Designing a minibinder for Protein yippee-like from Saccharomycetales

Target sequence: MGLRYSVNLENVDVHTAPLLESSHSYRSHGRFSKPETAVTYACQYCLTHLTVSGMVLSDQYRGKTGDAFLVHNVVNVINGKKEFRQMTTGAYTVCDILCHQCHSVVGWKYLKSNEKDMKFKEGKYILEVNTICSLD

Starting binder sequence: EEEEVELPQHIIKIGKKVKKLPRKKIKRKKGQKLLVLFEYKVNGEKGEDTYEAKNGSEILEKILMFITENEDKDIEIYITVRPADEQ

Co-folded model of the target and the binder:
């Protein structure tokens, strides 16, 4: 017989949802070569599931620890404190995201972009590639 | 000839603390697809979908896409997974 279980979504944080996400965002972009088979990205320290390859918007980003993914959505993270950060592309309000189970910092969430051309980042996430691993 | 396939973990809403997320696994014959019954409510309205998946990552992808498309709504998701019969 199979396994039946609930996926609990209580208390979804509404600040993680862009209002107009229906037509783009989590689809494959031409520059990023999405894996043909879906891959789960997990915290490398405790293997908590954080996102899937289909949520990766770009692999052209750099984080604090090296290469980073811009991703549309993640799960099983805790938002850290709001911080104002000046970056080469502009000023942003962000919060770190921490693995829910081990509390390792795995990236950040863009909460607000002060630059008109960078508004597309609002609600999106950076995942530090050096803090995650692939699960098949 | 059998393998274990990891299934999606329980999903925790951002900003809430839950102490444990156990890993879930199911056994299947190598090459078998997974038959998935995806049951849901969106703002109280029920729906369901049955489909085949190659592995647990495809199931998680569908869950994340569904969550992303419905983030402004009250959502419940229940998943039943078993190895698909040969066809």
């Amino acid at each position: 017989m199979g396994l039946r279980y609930s996926v609990n979504l209580e208390n979804v944080d509404v600040h993680t949802a862009p209002l107009l996400e229906s037509s783009h965002s989590y689809r494959s972009h031409g520059r990023f070569s999405k894996p043909e088979t879906a891959v789960t990205y997990a915290c490398q320290y405790c293997l908590t599931h954080l996102t899937v390859s289909g949520m990766v918007l770009s692999d052209q980003y750099r984080g604090k620890t090296g290469d980073a993914f811009l991703v549309h959505n993640v799960v099983n993270v805790i938002n850290g404190k709001k911080e104002f950060r000046q970056m080469t592309t502009g000023a942003y309000t962000v919060c770190d995201i921490l693995c829910h189970q081990c509390h390792s910092v795995v990236g950040w969430k863009y909460l607000k972009s002060n630059e008109k051309d960078m508004k597309f980042k609002e609600g999106k996430y950076i995942l530090e590639v050096n803090t995650i691993c692939s699960l098949d | 000839e059998e393998e274990e396939v990891e299934l999606p973990q329980h999903i925790i809403k951002i900003g809430k603390k839950v102490k444990k997320l156990p890993r879930k696994k199911i056994k299947r014959k190598k090459g078998q697809k997974l038959l998935v019954l995806f049951e849901y409510k969106v703002n109280g309205e029920k729906g369901e979908d049955t489909y085949e998946a190659k592995n647990g990552s495809e199931i998680l992808e569908k869950i994340l896409m569904f969550i992303t498309e419905n983030e402004d709504k009250d959502i419940e998701i229940y998943i039943t997974v078993r190895p698909a019969d040969e066809q």

All structures and binding effects here are computed estimates that only experiments could confirm.

1. Q: Is L21I with I26K predicted to be affinity-enhancing, affinity-reducing or affinity-neutral? A: Strongly affinity-reducing. Binder loop residue L21 rests against target N76 and Q101 and hydrogen-bonds to Q101 through its backbone, while strand residue I26 grazes target L3. Neither replacement keeps a steady contact, and the binder docks differently. The starting sequence remains the working design.

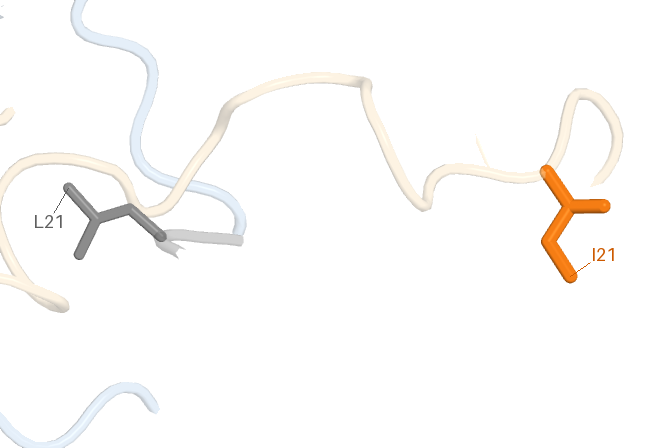
L21I, with the old binder laid onto the new pose, the old side chain gray and the new one orange; target residues, blue in these close-ups, are too distant to appear. Throughout, dashed lines are the polar contacts of just the one model drawn; only those that persist from model to model count as bonds in the text.

2. Q: I'm curious: does P8K with K13M leave the target bound more firmly in the model? A: No, far less firmly. In the binder's loop, K8 loses the backbone hydrogen bond from P8 to target Y5, and position 13 trades target E10 for Y5 in a different pose. Proline's rigidity may help shape this loop.

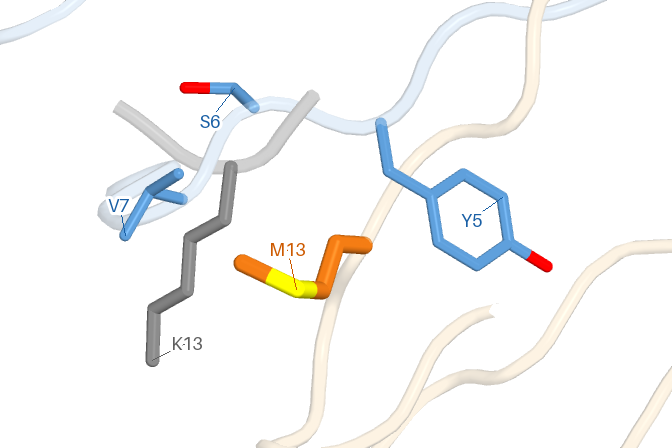
K13M near target Y5, S6 and V7, with the old binder laid onto the new pose.

3. Q: Briefly, what does L7Q with E69P do to predicted binding? A: It impairs it severely. Binder L7 lies against target Y5, whereas E69 has no steady partner. The variant cannot be placed reliably, so its contacts are unknown. Losing a hydrophobic contact or putting proline in the binder's helix could each be responsible.

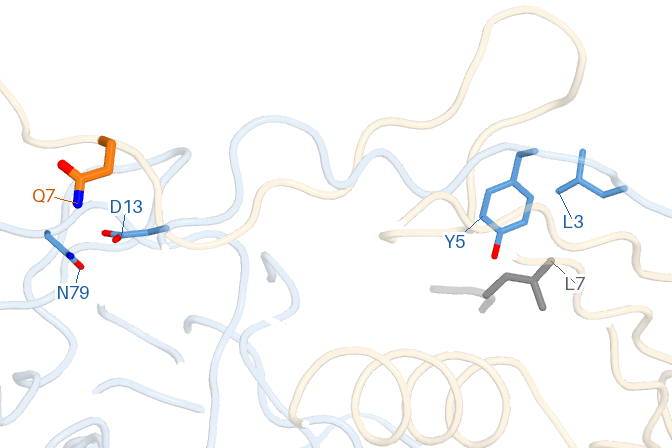
L7Q near target L3 and Y5, with the variant laid onto the earlier pose.

4. Q: Would the I14Y, I67W variant be expected to bind more weakly or more strongly? A: More strongly, most likely. The binder's helix position 67 moves from target L9 to N8, where tryptophan offers a broad surface. In the loop, Y14 gives up the faint contacts of I14, and binder L21 leaves target N76 as the pose shifts. These contacts do not clearly explain the gain. Both substitutions enter the working design.

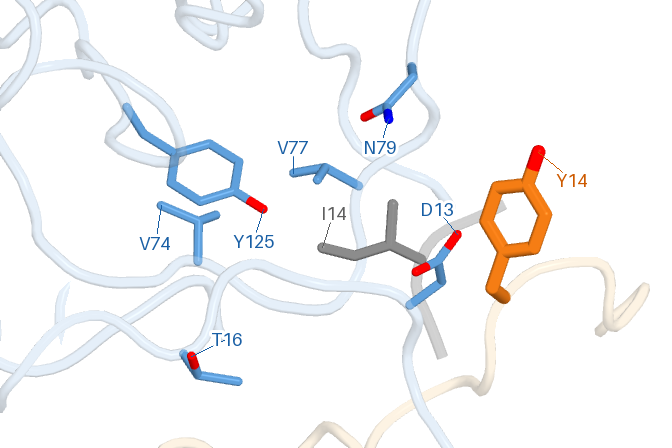
I14Y among target D13, V77, N79 and Y125.

5. Q: How does Q9Y with T68S classify for predicted affinity? A: Strongly affinity-reducing. Binder Q9 hydrogen-bonds with target H49, but Y9 only leans on it. On the helix, S68 keeps threonine's bond to target N73 but loses its contact with H72. Despite some new contacts, binder E6, H10 and I11 also lose hydrogen bonds, suggesting a loosened loop.

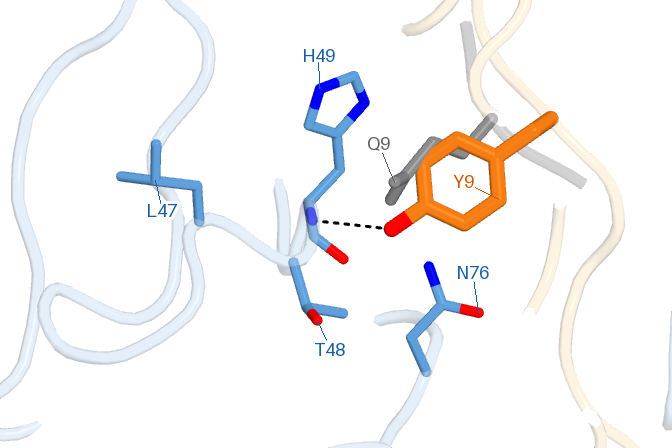
Q9Y beside target L47, T48, H49 and N76.

6. Q: Does I12K with K13Q give a firmer predicted hold than the working design? A: No, a much weaker one. Binder I12 touches target H100 and makes a backbone hydrogen bond to N76, while K13 lies against target E10. All these contacts vanish, along with hydrogen bonds from binder P8 and H10. A charge may fit poorly at position 12, though either substitution could be the cause.

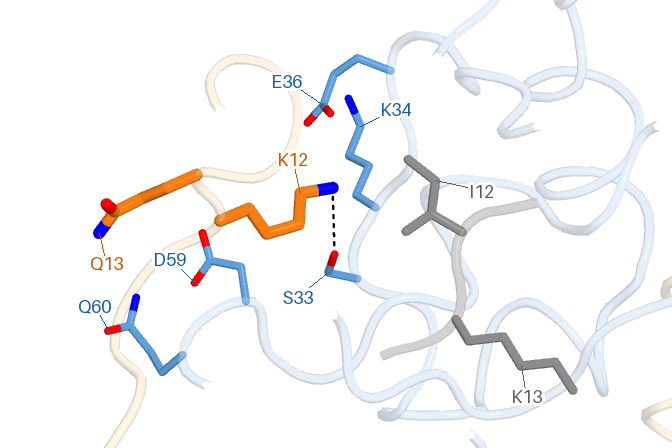
I12K and K13Q near target S33, K34, E36, D59 and Q60, with the old binder laid onto the new pose.

7. Q: In short, how does L7K with E71G affect computed binding? A: It impairs it greatly. The substitutions remove the binder leucine that meets target Y5 and the loop glutamate that hydrogen-bonds to target N73. No trustworthy pose emerges, so what the new residues touch is uncertain.

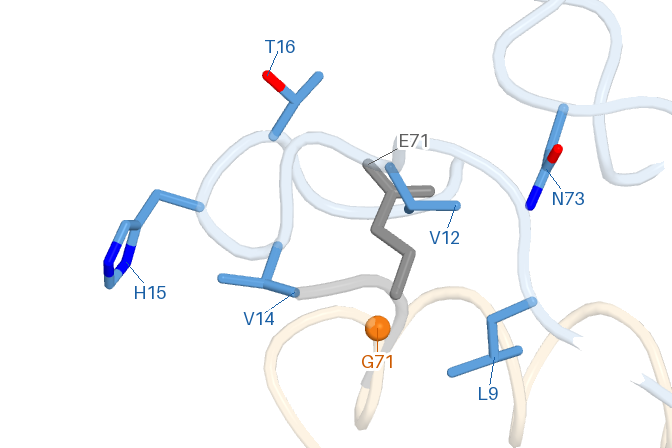
E71G near target L9, V12 and N73.

8. Q: Is the K24Y, E86K variant predicted to be a weaker or a stronger binder? A: Stronger, most likely. Binder loop residue K24 contacts target Y5, and Y24 reaches both Y5 and L3, plausibly because an aromatic ring suits this hydrophobic patch. Binder L21 also gains a backbone bond to target Q101. Position 86 has no steady contact either way, but its share is not isolated. The working design takes both substitutions.

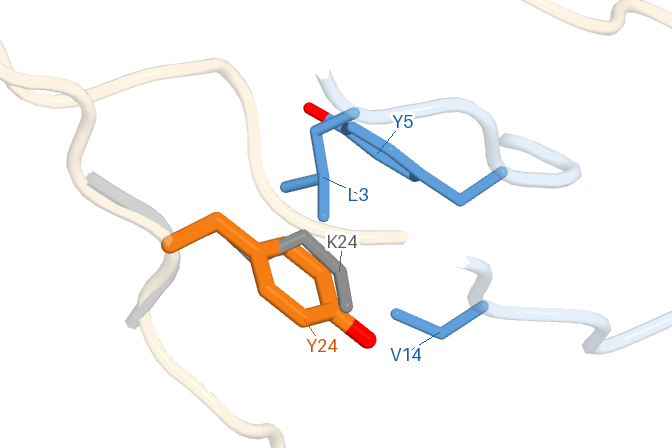
K24Y beside target L3, Y5 and V14, with the old binder laid onto the new pose.

9. Q: Is L35V with I63V expected to enhance affinity, reduce it or leave it alone? A: It is about affinity-neutral. On the binder's helix, V63 still meets target V7, so a smaller hydrophobic residue seems adequate. Strand position 35 loses only a glancing contact with target Y26. Binder Y14 and L64 slip off target N79 and M55, respectively. The working design is unchanged.

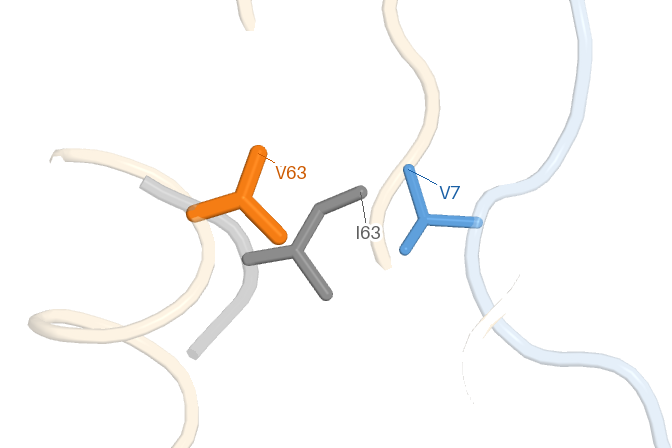
I63V beside target V7.

10. Q: I wonder, does L7Y with E71I tighten the modelled hold on the target? A: No, it loosens it greatly. Binder Y7 fails to keep leucine's contact with target Y5, and I71 only brushes target N11, V12 and N73. Binder E6 and P8 lose hydrogen bonds too. Leucine may fit best at position 7, although each replacement comes with a second substitution.

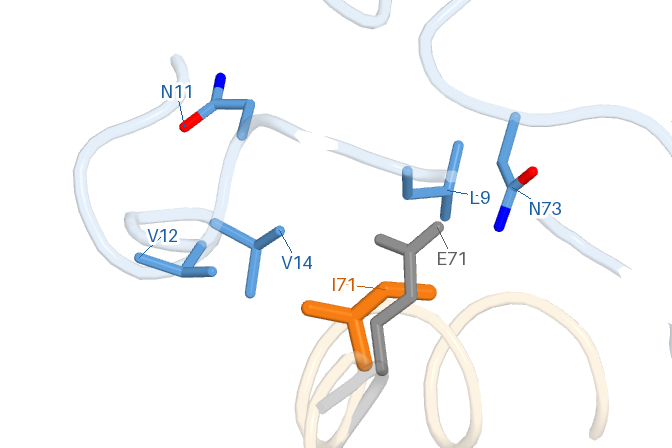
E71I near target N11, V12 and N73, with the old binder laid onto the new pose.

11. Q: Briefly, what is the predicted effect of L21A with S57Q? A: Binding is badly impaired. Binder S57, on the helix, sits against target A38 and V39 and hydrogen-bonds to T40, while L21 holds target Q101. The variant's placement is too uncertain to read. Glutamine may be too long for the serine's niche, or alanine too small to replace leucine.

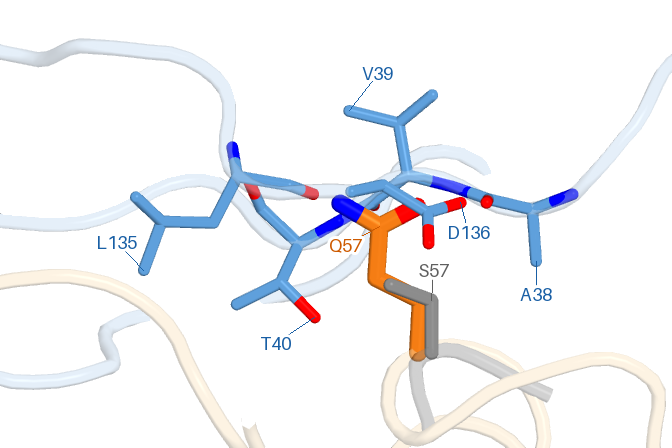
S57Q near target A38, V39 and T40, with the variant laid onto the earlier pose.

12. Q: Would the S57L, L64M variant bind more weakly or more strongly in the model? A: Much more weakly, most likely. Binder L57 reaches target V52 but forfeits serine's hydrogen bonds to T40. M64 keeps leucine's target partners T51, V52, M55 and V75 and adds N73 and V74, while binder loop contacts fall away. Extra packing apparently cannot offset these losses.

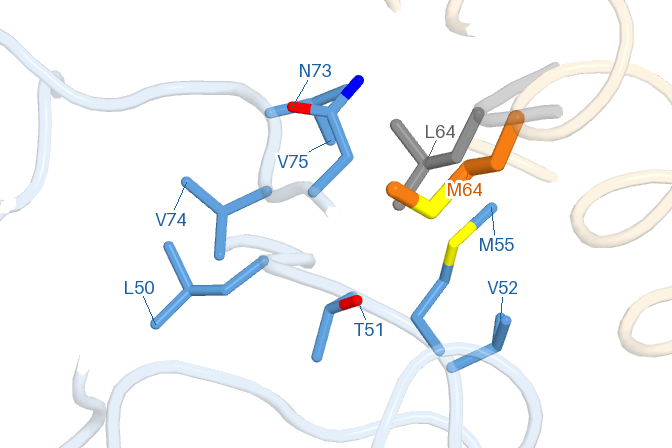
L64M among target T51, V52, M55, N73, V74 and V75.

13. Q: Which category fits the predicted effect of Q9L with D85H? A: Strongly affinity-reducing. Binder L9 leaves target H49 for Y5 and V7. Binder P8 and H10 turn to H49 instead, and E6 loses it. Position 85 has no steady contact before or after. As with Q9Y, glutamine's hydrogen bonding may be what keeps the loop aligned.

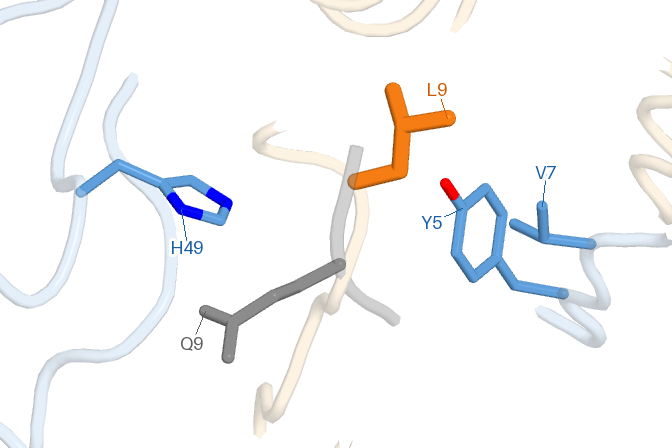
Q9L near target Y5, V7 and H49, with the old binder laid onto the new pose.

14. Q: Does E58Y with I77H leave the target more firmly bound, as computed? A: No, far less firmly. Binder helix residue Y58 packs against target A38 and hydrogen-bonds to the backbone of E36. Strand residue H77 still pairs with target V7 but loses the backbone bond to N8. A polar ring may suit V7 poorly, though the contacts hardly account for so large a drop.

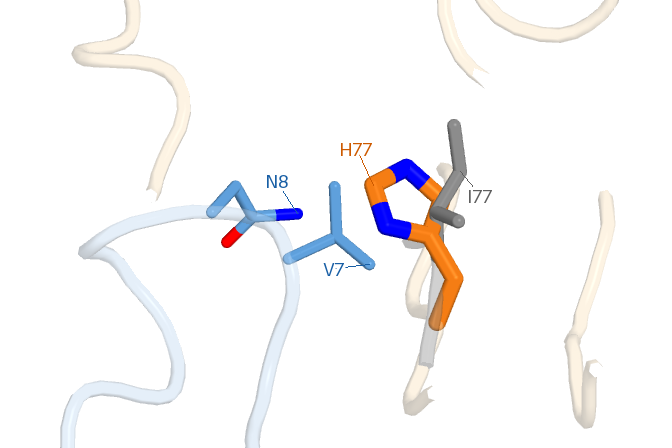
I77H beside target V7 and N8.

15. Q: In brief, what does K16R with I63E mean for predicted binding? A: It impairs it. Binder R16 loses lysine's contact with target E10 and its backbone bond to H100, and E63 no longer meets target V7. Since valine is tolerated at position 63, a charge beside that hydrophobic residue is a plausible cause, though K16R may contribute.

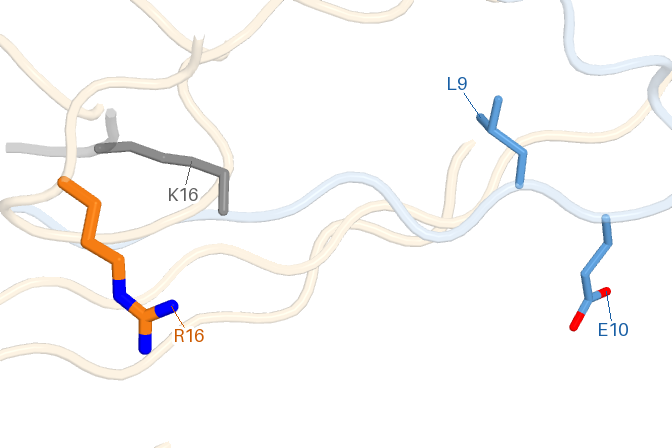
K16R near target L9 and E10.

16. Q: Should the I12M, K17L variant bind more weakly or more strongly, by prediction? A: More weakly, most likely. Binder M12 keeps isoleucine's contacts with target N76 and H100, and L17 settles against target H100, Q101 and H103, where lysine only skims H100. However, binder Q9 and H10 lose backbone bonds and Y14 leaves target N79, which may outweigh the added packing.

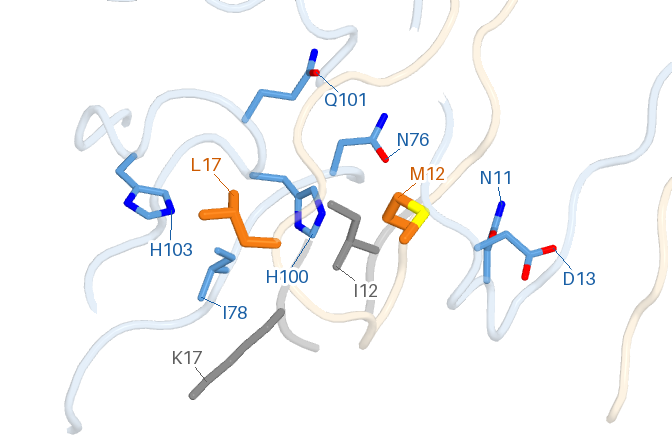
I12M and K17L near target N76, H100, Q101 and H103.

The best design overall is variant 8, carrying I14Y, K24Y, I67W and E86K. It is predicted to bind far better than the start, with a confidently modelled interface in which binder Y14 lies against target I78 and N79.

Final binder sequence: EEEEVELPQHIIKYGKKVKKLPRYKIKRKKGQKLLVLFEYKVNGEKGEDTYEAKNGSEILEKILMFWTENEDKDIEIYITVRPADKQ

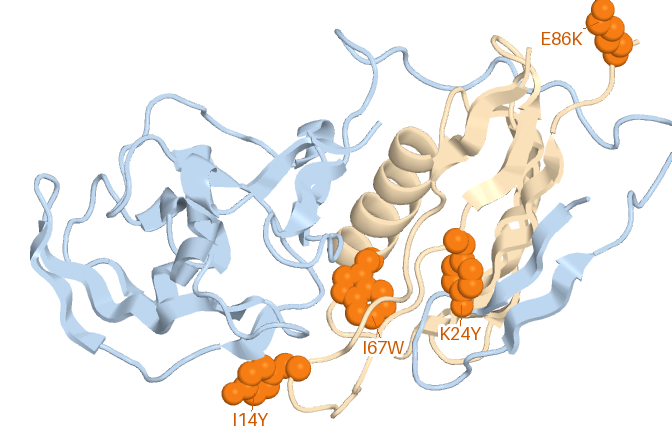
The final complex, with the target pale blue, the binder pale orange and side chains that differ from the start as orange spheres.

The predictions favor a binder whose I77, I79 and V81 pair along the backbone of target V7, Y5 and L3, with binder E39 forming a salt bridge to target R4. In the binder's loop, they favor keeping L7 and P8 at target Y5, polar E6 and Q9 at target H49, and I12, K16 and L21 around target H100 and Q101. On its helix, they favor a small hydrogen-bonding residue at 57 for target T40, a hydrophobic one at 63 for target V7, and leucine at 64 for target V52 and M55.

Aromatic residues at binder positions 14, 24 and 67 accompany the predicted gains, though none is tested alone. The predictions discourage charges at hydrophobic contacts, proline in the helix, and extra packing that costs the hydrogen bonds of the loop or S57.